# Side-chain replacements in a RecX minibinder

The target was the regulatory protein RecX from Xanthomonas oryzae pv. oryzae.

Target sequence: MNEQEPAPKRGRRFKEQTPVQRALGLLVRREHSRKELNRKLLARGIEPDAAQAAVDRLTGEGWQDDARFAAAVVRNRAGSGYGPLHIRAELGTHGLDSEAISAAMATFQGDWTENARDLIHRRFGEQGPIDLPQRRKAADWLARRGFDGNSIRAATRFDLED

Starting binder: MTKAEREAERVLRGINEYKASQGLLPLDNPAIFRRAVVKLREAGMTLDEFEEFVLANAEEDALLSYSEDAAAEDRQEAEAIREAVKRRRAQ

Computed backbone of the complex, before any changes:
Amino acid sequence: MNEQEPAPKRGRRFKEQTPVQRALGLLVRREHSRKELNRKLLARGIEPDAAQAAVDRLTGEGWQDDARFAAAVVRNRAGSGYGPLHIRAELGTHGLDSEAISAAMATFQGDWTENARDLIHRRFGEQGPIDLPQRRKAADWLARRGFDGNSIRAATRFDLED
Amino acid sequence: MTKAEREAERVLRGINEYKASQGLLPLDNPAIFRRAVVKLREAGMTLDEFEEFVLANAEEDALLSYSEDAAAEDRQEAEAIREAVKRRRAQ
Repeated sequence: MNEQEPAPKRGRRFKEQTPVQRALGLLVRREHSRKELNRKLLARGIEPDAAQAAVDRLTGEGWQDDARFAAAVVRNRAGSGYGPLHIRAELGTHGLDSEAISAAMATFQGDWTENARDLIHRRFGEQGPIDLPQRRKAADWLARRGFDGNSIRAATRFDLED
Repeated sequence: MTKAEREAERVLRGINEYKASQGLLPLDNPAIFRRAVVKLREAGMTLDEFEEFVLANAEEDALLSYSEDAAAEDRQEAEAIREAVKRRRAQ
């Protein structure tokens, strides 16, 4: 009898955990939306009804909460240099409706224009972009990060034509 | 504070110290982390088993992420947990 188990030292096999245990392991690390949690359980081969039951239980016991997840995304993305348009789009992929997204965005305790300025100073130095080509480059970069036109104009002194 | 609560704080501090060294924000919800450690320890899971449980989920999760941003976040979280476990076990 041979236990040709490939090097897993002590049952690091995820398929032996219950759906609730698997989902709890994810929530311990960070907040998850209901949609994200369910998707990850399904990706691991858990039956749809079992996945939904596990998520429902963890939500009902307060382990999972979409509003808490959304607030965490706002906080983490703002801290990573993303603007509100990016964050709203990301929250939308989690199935949150516009009211939930707006409530999460309202948890931001700051000024998006100041965030944009801080990013520009970190990337271009305290003086910021010094000429028109650099200012355009900075504005394009902020636009890709999801800042709006007002914040971009204020942070770069450059007006994108869209 | 109970022994499980002290263990939770020690592991949480290790994770957050590593995240701070990388310029990252602390864990989203330390209360959920503490609650999970206490619950699983009271159910008989050893601290080593808890750490393996969380790390294994983090490693698999990074492979299953739905976007590049989520994958990067999941890898950073797995690294923080792995570092905290290494530091705890070296003590």

Every structure and binding outcome here came from computation, and none was measured.

## R35Q

The first step assessed R35Q, whose predicted binding was weaker than that of the parent, here the starting binder. In the binder's second helix, R35 had lain against target W63 and hydrogen-bonded to the backbone of target E61. Glutamine kept only the W63 contact, probably being too short to reach that backbone.

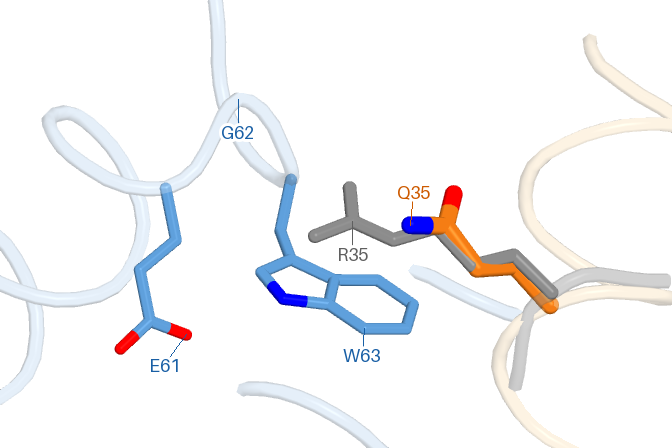
R35Q beside target E61, G62 and W63, with the old side chain gray, the new one orange and target residues blue. The close-ups each come from a single predicted structure, whose polar contacts are dashed; a bond that most other predictions lack is treated as absent in the text.

## Y66P

All told, Y66P was predicted to bind about as well as the parent, which stayed in place. The binder's loop tyrosine had rested on target E36 and H94, whereas proline found no lasting partner and the pose shifted. The ring therefore appeared dispensable.

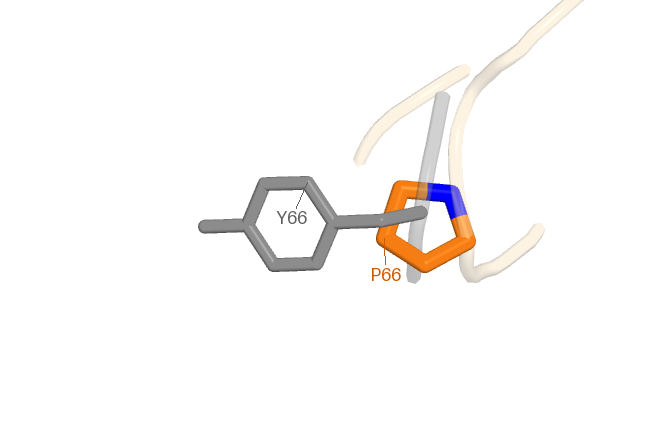
Y66P, with the old binder overlaid on the new pose and no target residue near enough to draw.

## F53N, V54W and D61Q

With F53N, V54W and D61Q in its third helix, the binder was expected to bind far less strongly. Position 53 traded packing on target Q17, Q21 and G25 for a hydrogen bond to Q17. Valine 54 had sat against target V28, which tryptophan only grazed. Glutamine 61 hydrogen-bonded to target R29 and H32 but lacked the aspartate's salt bridges to R29 and K40. Lost packing and lost charge pairing were both plausible causes, and this step could not separate them.

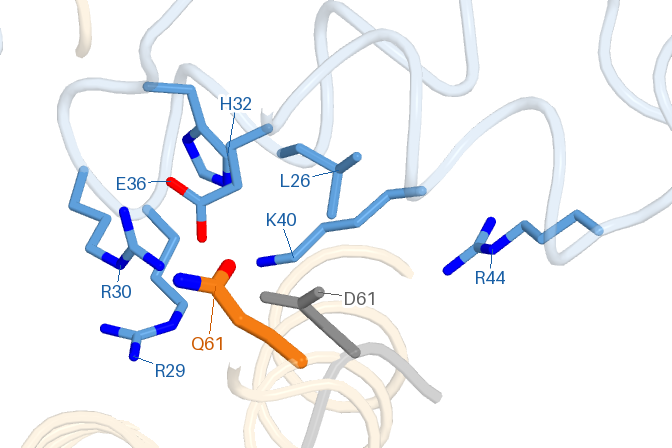
D61Q among target L26, R29, R30, H32, E36, K40 and R44.

## I32V, D69F and E73Y

For I32V, D69F and E73Y together, predicted binding moved sharply downward. The pose shifted, and the smaller valine in the second helix touched target L27 instead of W63 and R68. In the fourth helix, D69 had only brushed target Y82 and H86, while E73 had packed against target R30 and paired with R77. Neither new aromatic found a steady partner. No single replacement could be blamed.

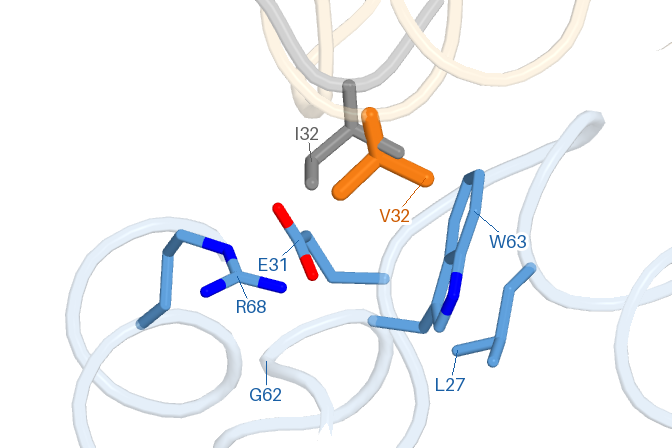
I32V with target L27, E31, G62, W63 and R68.

## Y66E

When Y66E was applied, modelled binding stayed roughly flat, and the parent was retained. Glutamate gave up the tyrosine's contacts with target E36 and H94 and formed a salt bridge with target R39. Since proline had done as well without that bridge, the position seemed to contribute little either way.

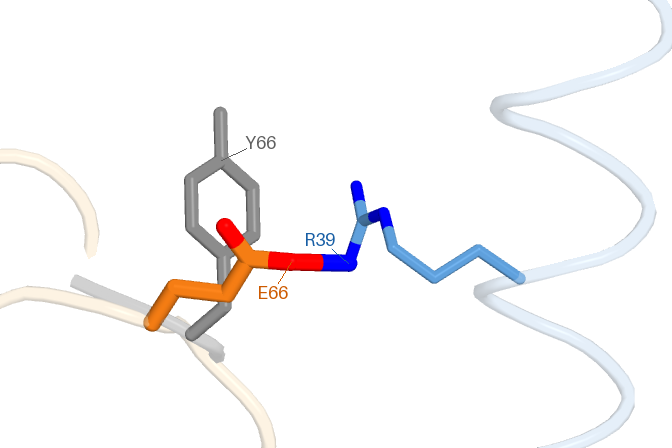
Y66E near target R39, with the old binder overlaid on the new pose.

## E59F

The next step assessed E59F, whose predicted binding was stronger than the parent's. Neither glutamate nor phenylalanine at this third-helix position held a steady target contact, so direct contacts did not explain the gain. Elsewhere, binder N29 switched its hydrogen bonding from target E31 to the backbone of L27 and V28. This variant became the parent.

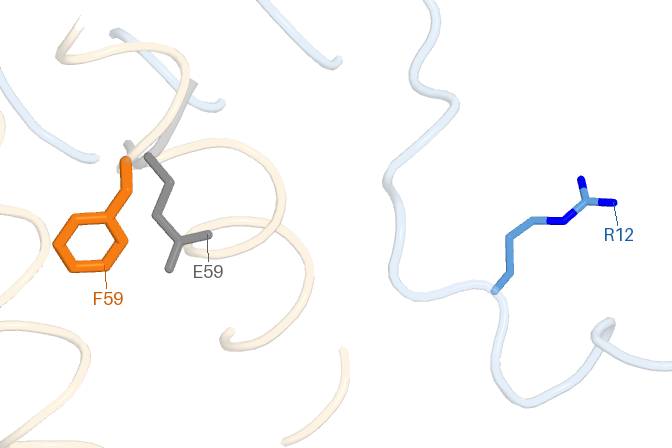
E59F with target R12.

## E77R

Overall, E77R was predicted to bind much more weakly. In the binder's fourth helix, E77 had lain at the edge of target R29 and R30. In the shifted pose, arginine hydrogen-bonded to target T93 but sat close to the like-charged R39. An added positive charge was probably ill suited to this arginine-rich surface.

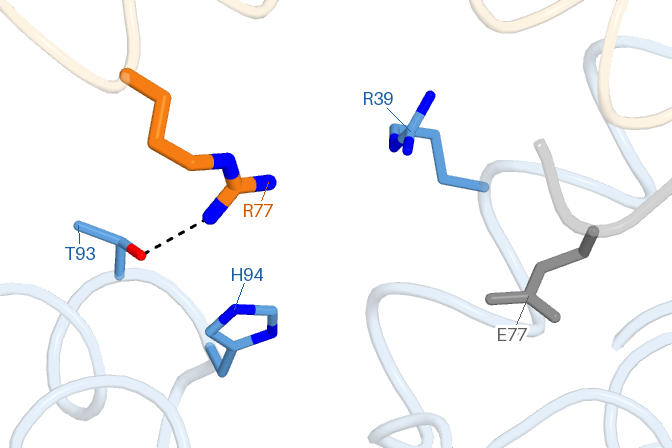
E77R with target R39, T93 and H94, the old binder overlaid on the new pose.

## F53Y

Given F53Y, the binder was expected to bind less strongly. In the parent, its phenylalanine nestled against target F14, Q21, L24 and G25. Tyrosine lay against target Q17 and Q21 and hydrogen-bonded to the Q21 backbone, but left F14, L24 and G25. The new polar bond apparently did not repay the lost nonpolar packing.

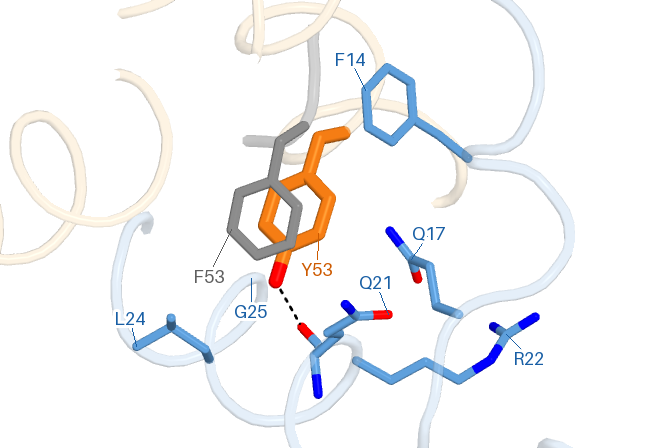
F53Y among target F14, Q17, Q21, R22, L24 and G25.

## E52W

The predicted direction for E52W was steeply downward. This third-helix glutamate had formed a salt bridge with target R13 and leaned on F14. Tryptophan kept the F14 contact but lost the bridge, and the pose shifted. The charge pair may have helped to position the helix, although the added bulk could also have mattered.

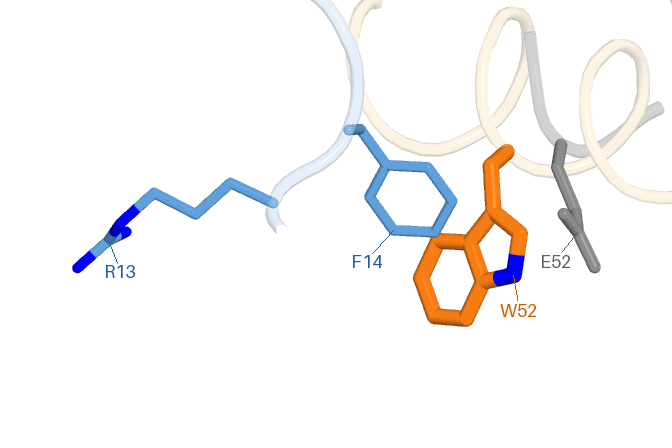
E52W beside target R13 and F14.

## Y66W

Once Y66W was introduced, computed binding went down. The binder's tyrosine had packed on target E36, R39 and H94 and hydrogen-bonded to H94. Tryptophan spread to target K35 and T93 as well, moving the hydrogen bond to T93, while binder N29 lost its bonds to the target backbone. The broader contact did not explain the decline, but the larger ring may have disturbed the fit elsewhere.

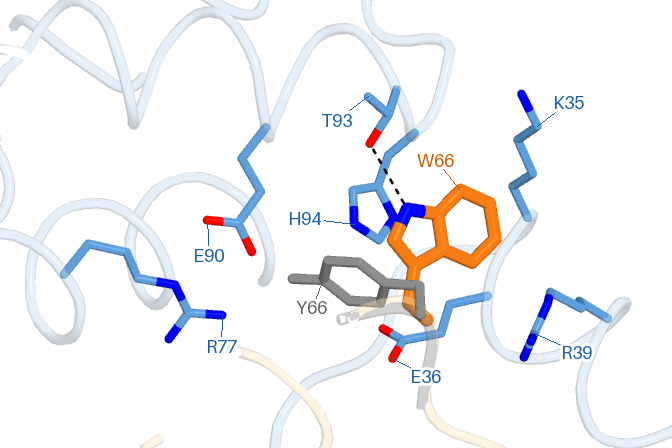
Y66W among target K35, E36, R39, R77, E90, T93 and H94.

## E42S, L64F and S65D

The variant carrying E42S, L64F and S65D had weaker predicted binding than the parent. Binder position 42 had no stable contact before or after. At the end of the third helix, L64 had packed against target K40, A43 and R44, while phenylalanine kept only K40. The loop serine had made only glancing contacts, and aspartate formed salt bridges with target R29, R30 and K40 but approached the acidic E36. The pose shifted, and poorer packing or repulsion may have outweighed the new bridges.

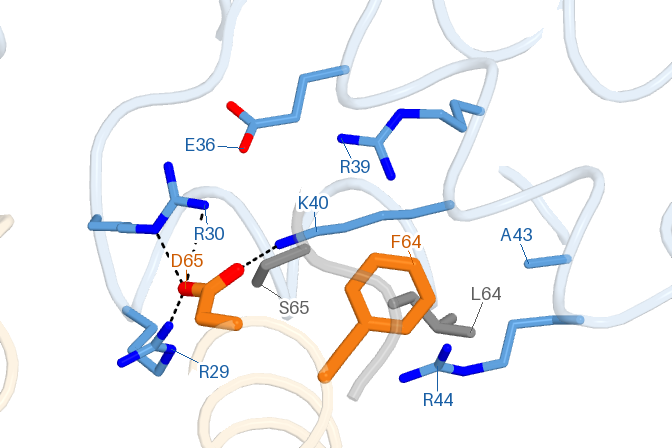
L64F and S65D with target R29, R30, E36, R39, K40, A43 and R44.

## F53L

On balance, F53L was predicted to bind more weakly. Leucine touched target Q17, Q21 and G25 but, like tyrosine, lost F14 and L24. Hydrophobicity alone seemed insufficient, and the shape of the plain phenyl ring probably mattered.

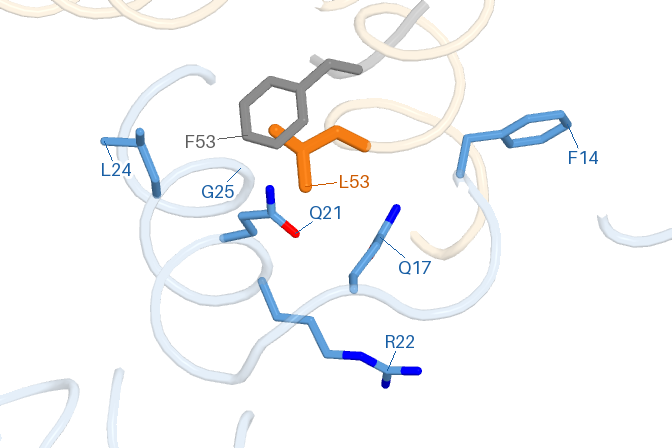
F53L among target F14, Q17, Q21, R22, L24 and G25.

## D28R, R35L and A58E

Edited with D28R, R35L and A58E, the binder was expected to bind far less strongly. No reliable pose emerged, so the new contacts were unknown. In the parent, loop residue D28 had sat against target R30, E31 and A72 and hydrogen-bonded to the E31 backbone. Binder R35 had engaged target E61 and W63, and binder A58 had lain against target R29. A positive charge beside target R30 was one suspect, but so was the loss of binder R35, given the R35Q result.

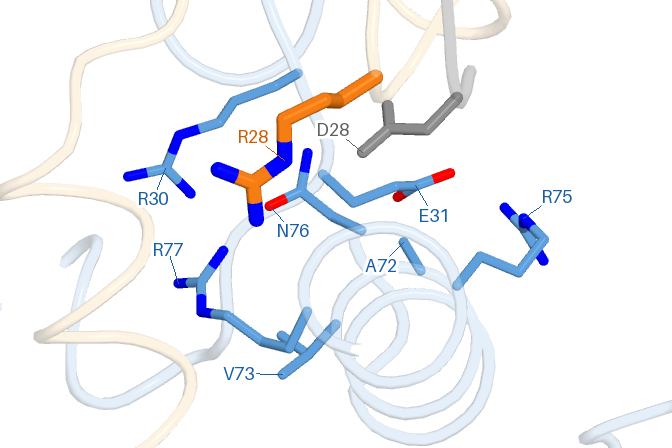
D28R near target R30, E31, A72, R75, N76 and R77, with the variant overlaid on the earlier design's pose.

## L40M, E73Q and E77N

For L40M, E73Q and E77N together, predicted binding moved upward. In the second helix, flexible methionine reached target L24, where leucine had made no steady contact. Glutamine 73 stayed against target R30 but gave up the salt bridge to target R77. Asparagine 77 turned a marginal contact into a hydrogen bond with the target R29 backbone, and binder S65 gained hydrogen bonds to target R30 and K40. Better packing and hydrogen bonding plausibly helped, though no replacement could be credited alone. All three passed into the new parent.

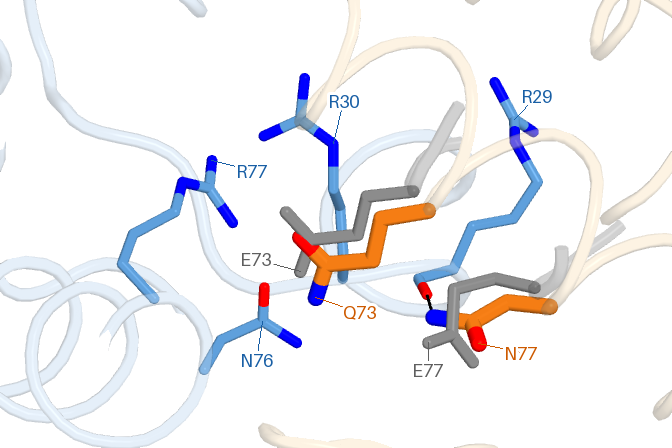
E73Q and E77N with target R29, R30, N76 and R77.

## D28K, M40L and Q73L

When D28K, M40L and Q73L were applied, modelled binding fell sharply. The model could not place the binder with confidence. The replaced side chains had contacted target R30, E31 and A72 from position 28, L24 from position 40, and R30 from position 73. Earlier parents had docked with leucine at 40, so that reversion was unlikely to be the whole cause. A basic residue at 28 again accompanied a lost pose, though it was never tested alone.

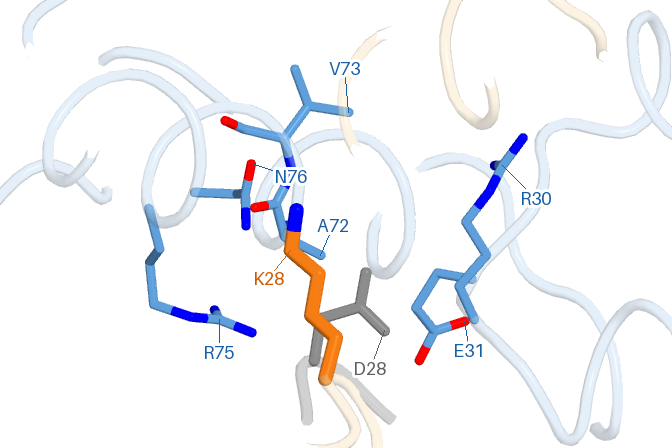
D28K near target R30, E31, A72, R75 and N76, with the variant overlaid on the earlier design's pose.

## Y66F

This step assessed Y66F, whose predicted binding was on par with the parent's. Phenylalanine preserved the tyrosine's packing on target K35, E36, R39, T93 and H94, along with its main-chain hydrogen bond to E36. The hydroxyl appeared unnecessary, and the parent was kept.

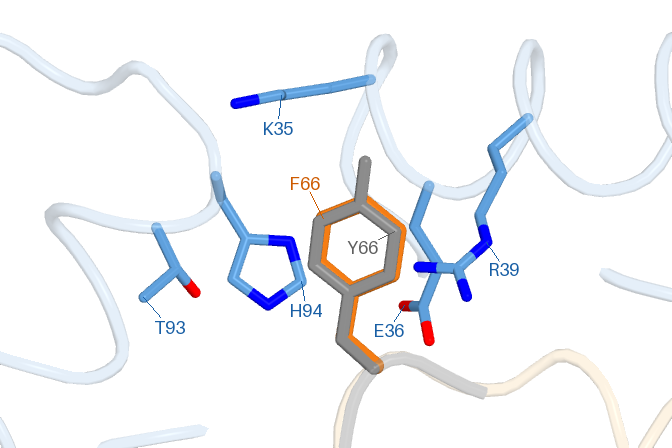
Y66F among target K35, E36, R39, T93 and H94.

## The resulting design and what RecX favored

The best design carried L40M, E59F, E73Q and E77N. Its interface was modelled with confidence, and its predicted binding was far stronger than that of the starting binder.

Final binder: MTKAEREAERVLRGINEYKASQGLLPLDNPAIFRRAVVKMREAGMTLDEFEEFVLANAFEDALLSYSEDAAAQDRQNAEAIREAVKRRRAQ

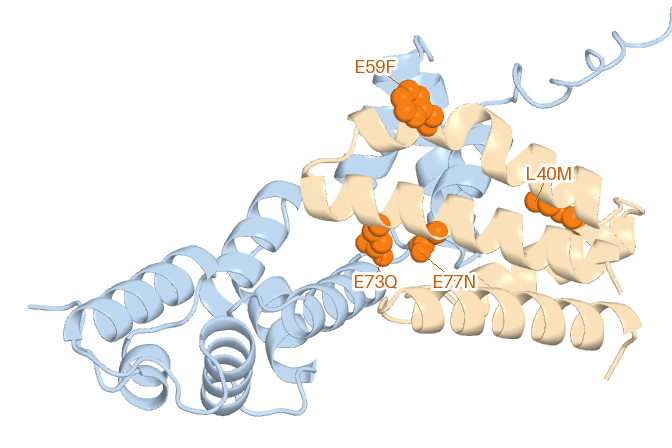
The final complex, with the target pale blue, the binder pale orange and side chains that differ from the start as orange spheres.

The predictions favored phenylalanine at binder position 53 against target F14, Q21 and L24, glutamate at 52 beside target R13, and arginine at 35 reaching the target E61 backbone. Single replacements supported each of these. F59 was also favored, for no evident structural reason.

With less direct evidence, they favored binder D28 beside target R30 and E31, I32 on target W63, V54 on target V28, and L64 on target K40, A43 and R44. Binder D61 and the untested D74 supplied acids to the basic patch around target R29. M40 and the neutral amides Q73 and N77 were favored as a set.

Binder position 66 tolerated proline, glutamate and phenylalanine, but not tryptophan. The predictions argued against positive charge at 77, probably also at 28, and against giving up close packing or an existing salt bridge merely to fit a larger ring.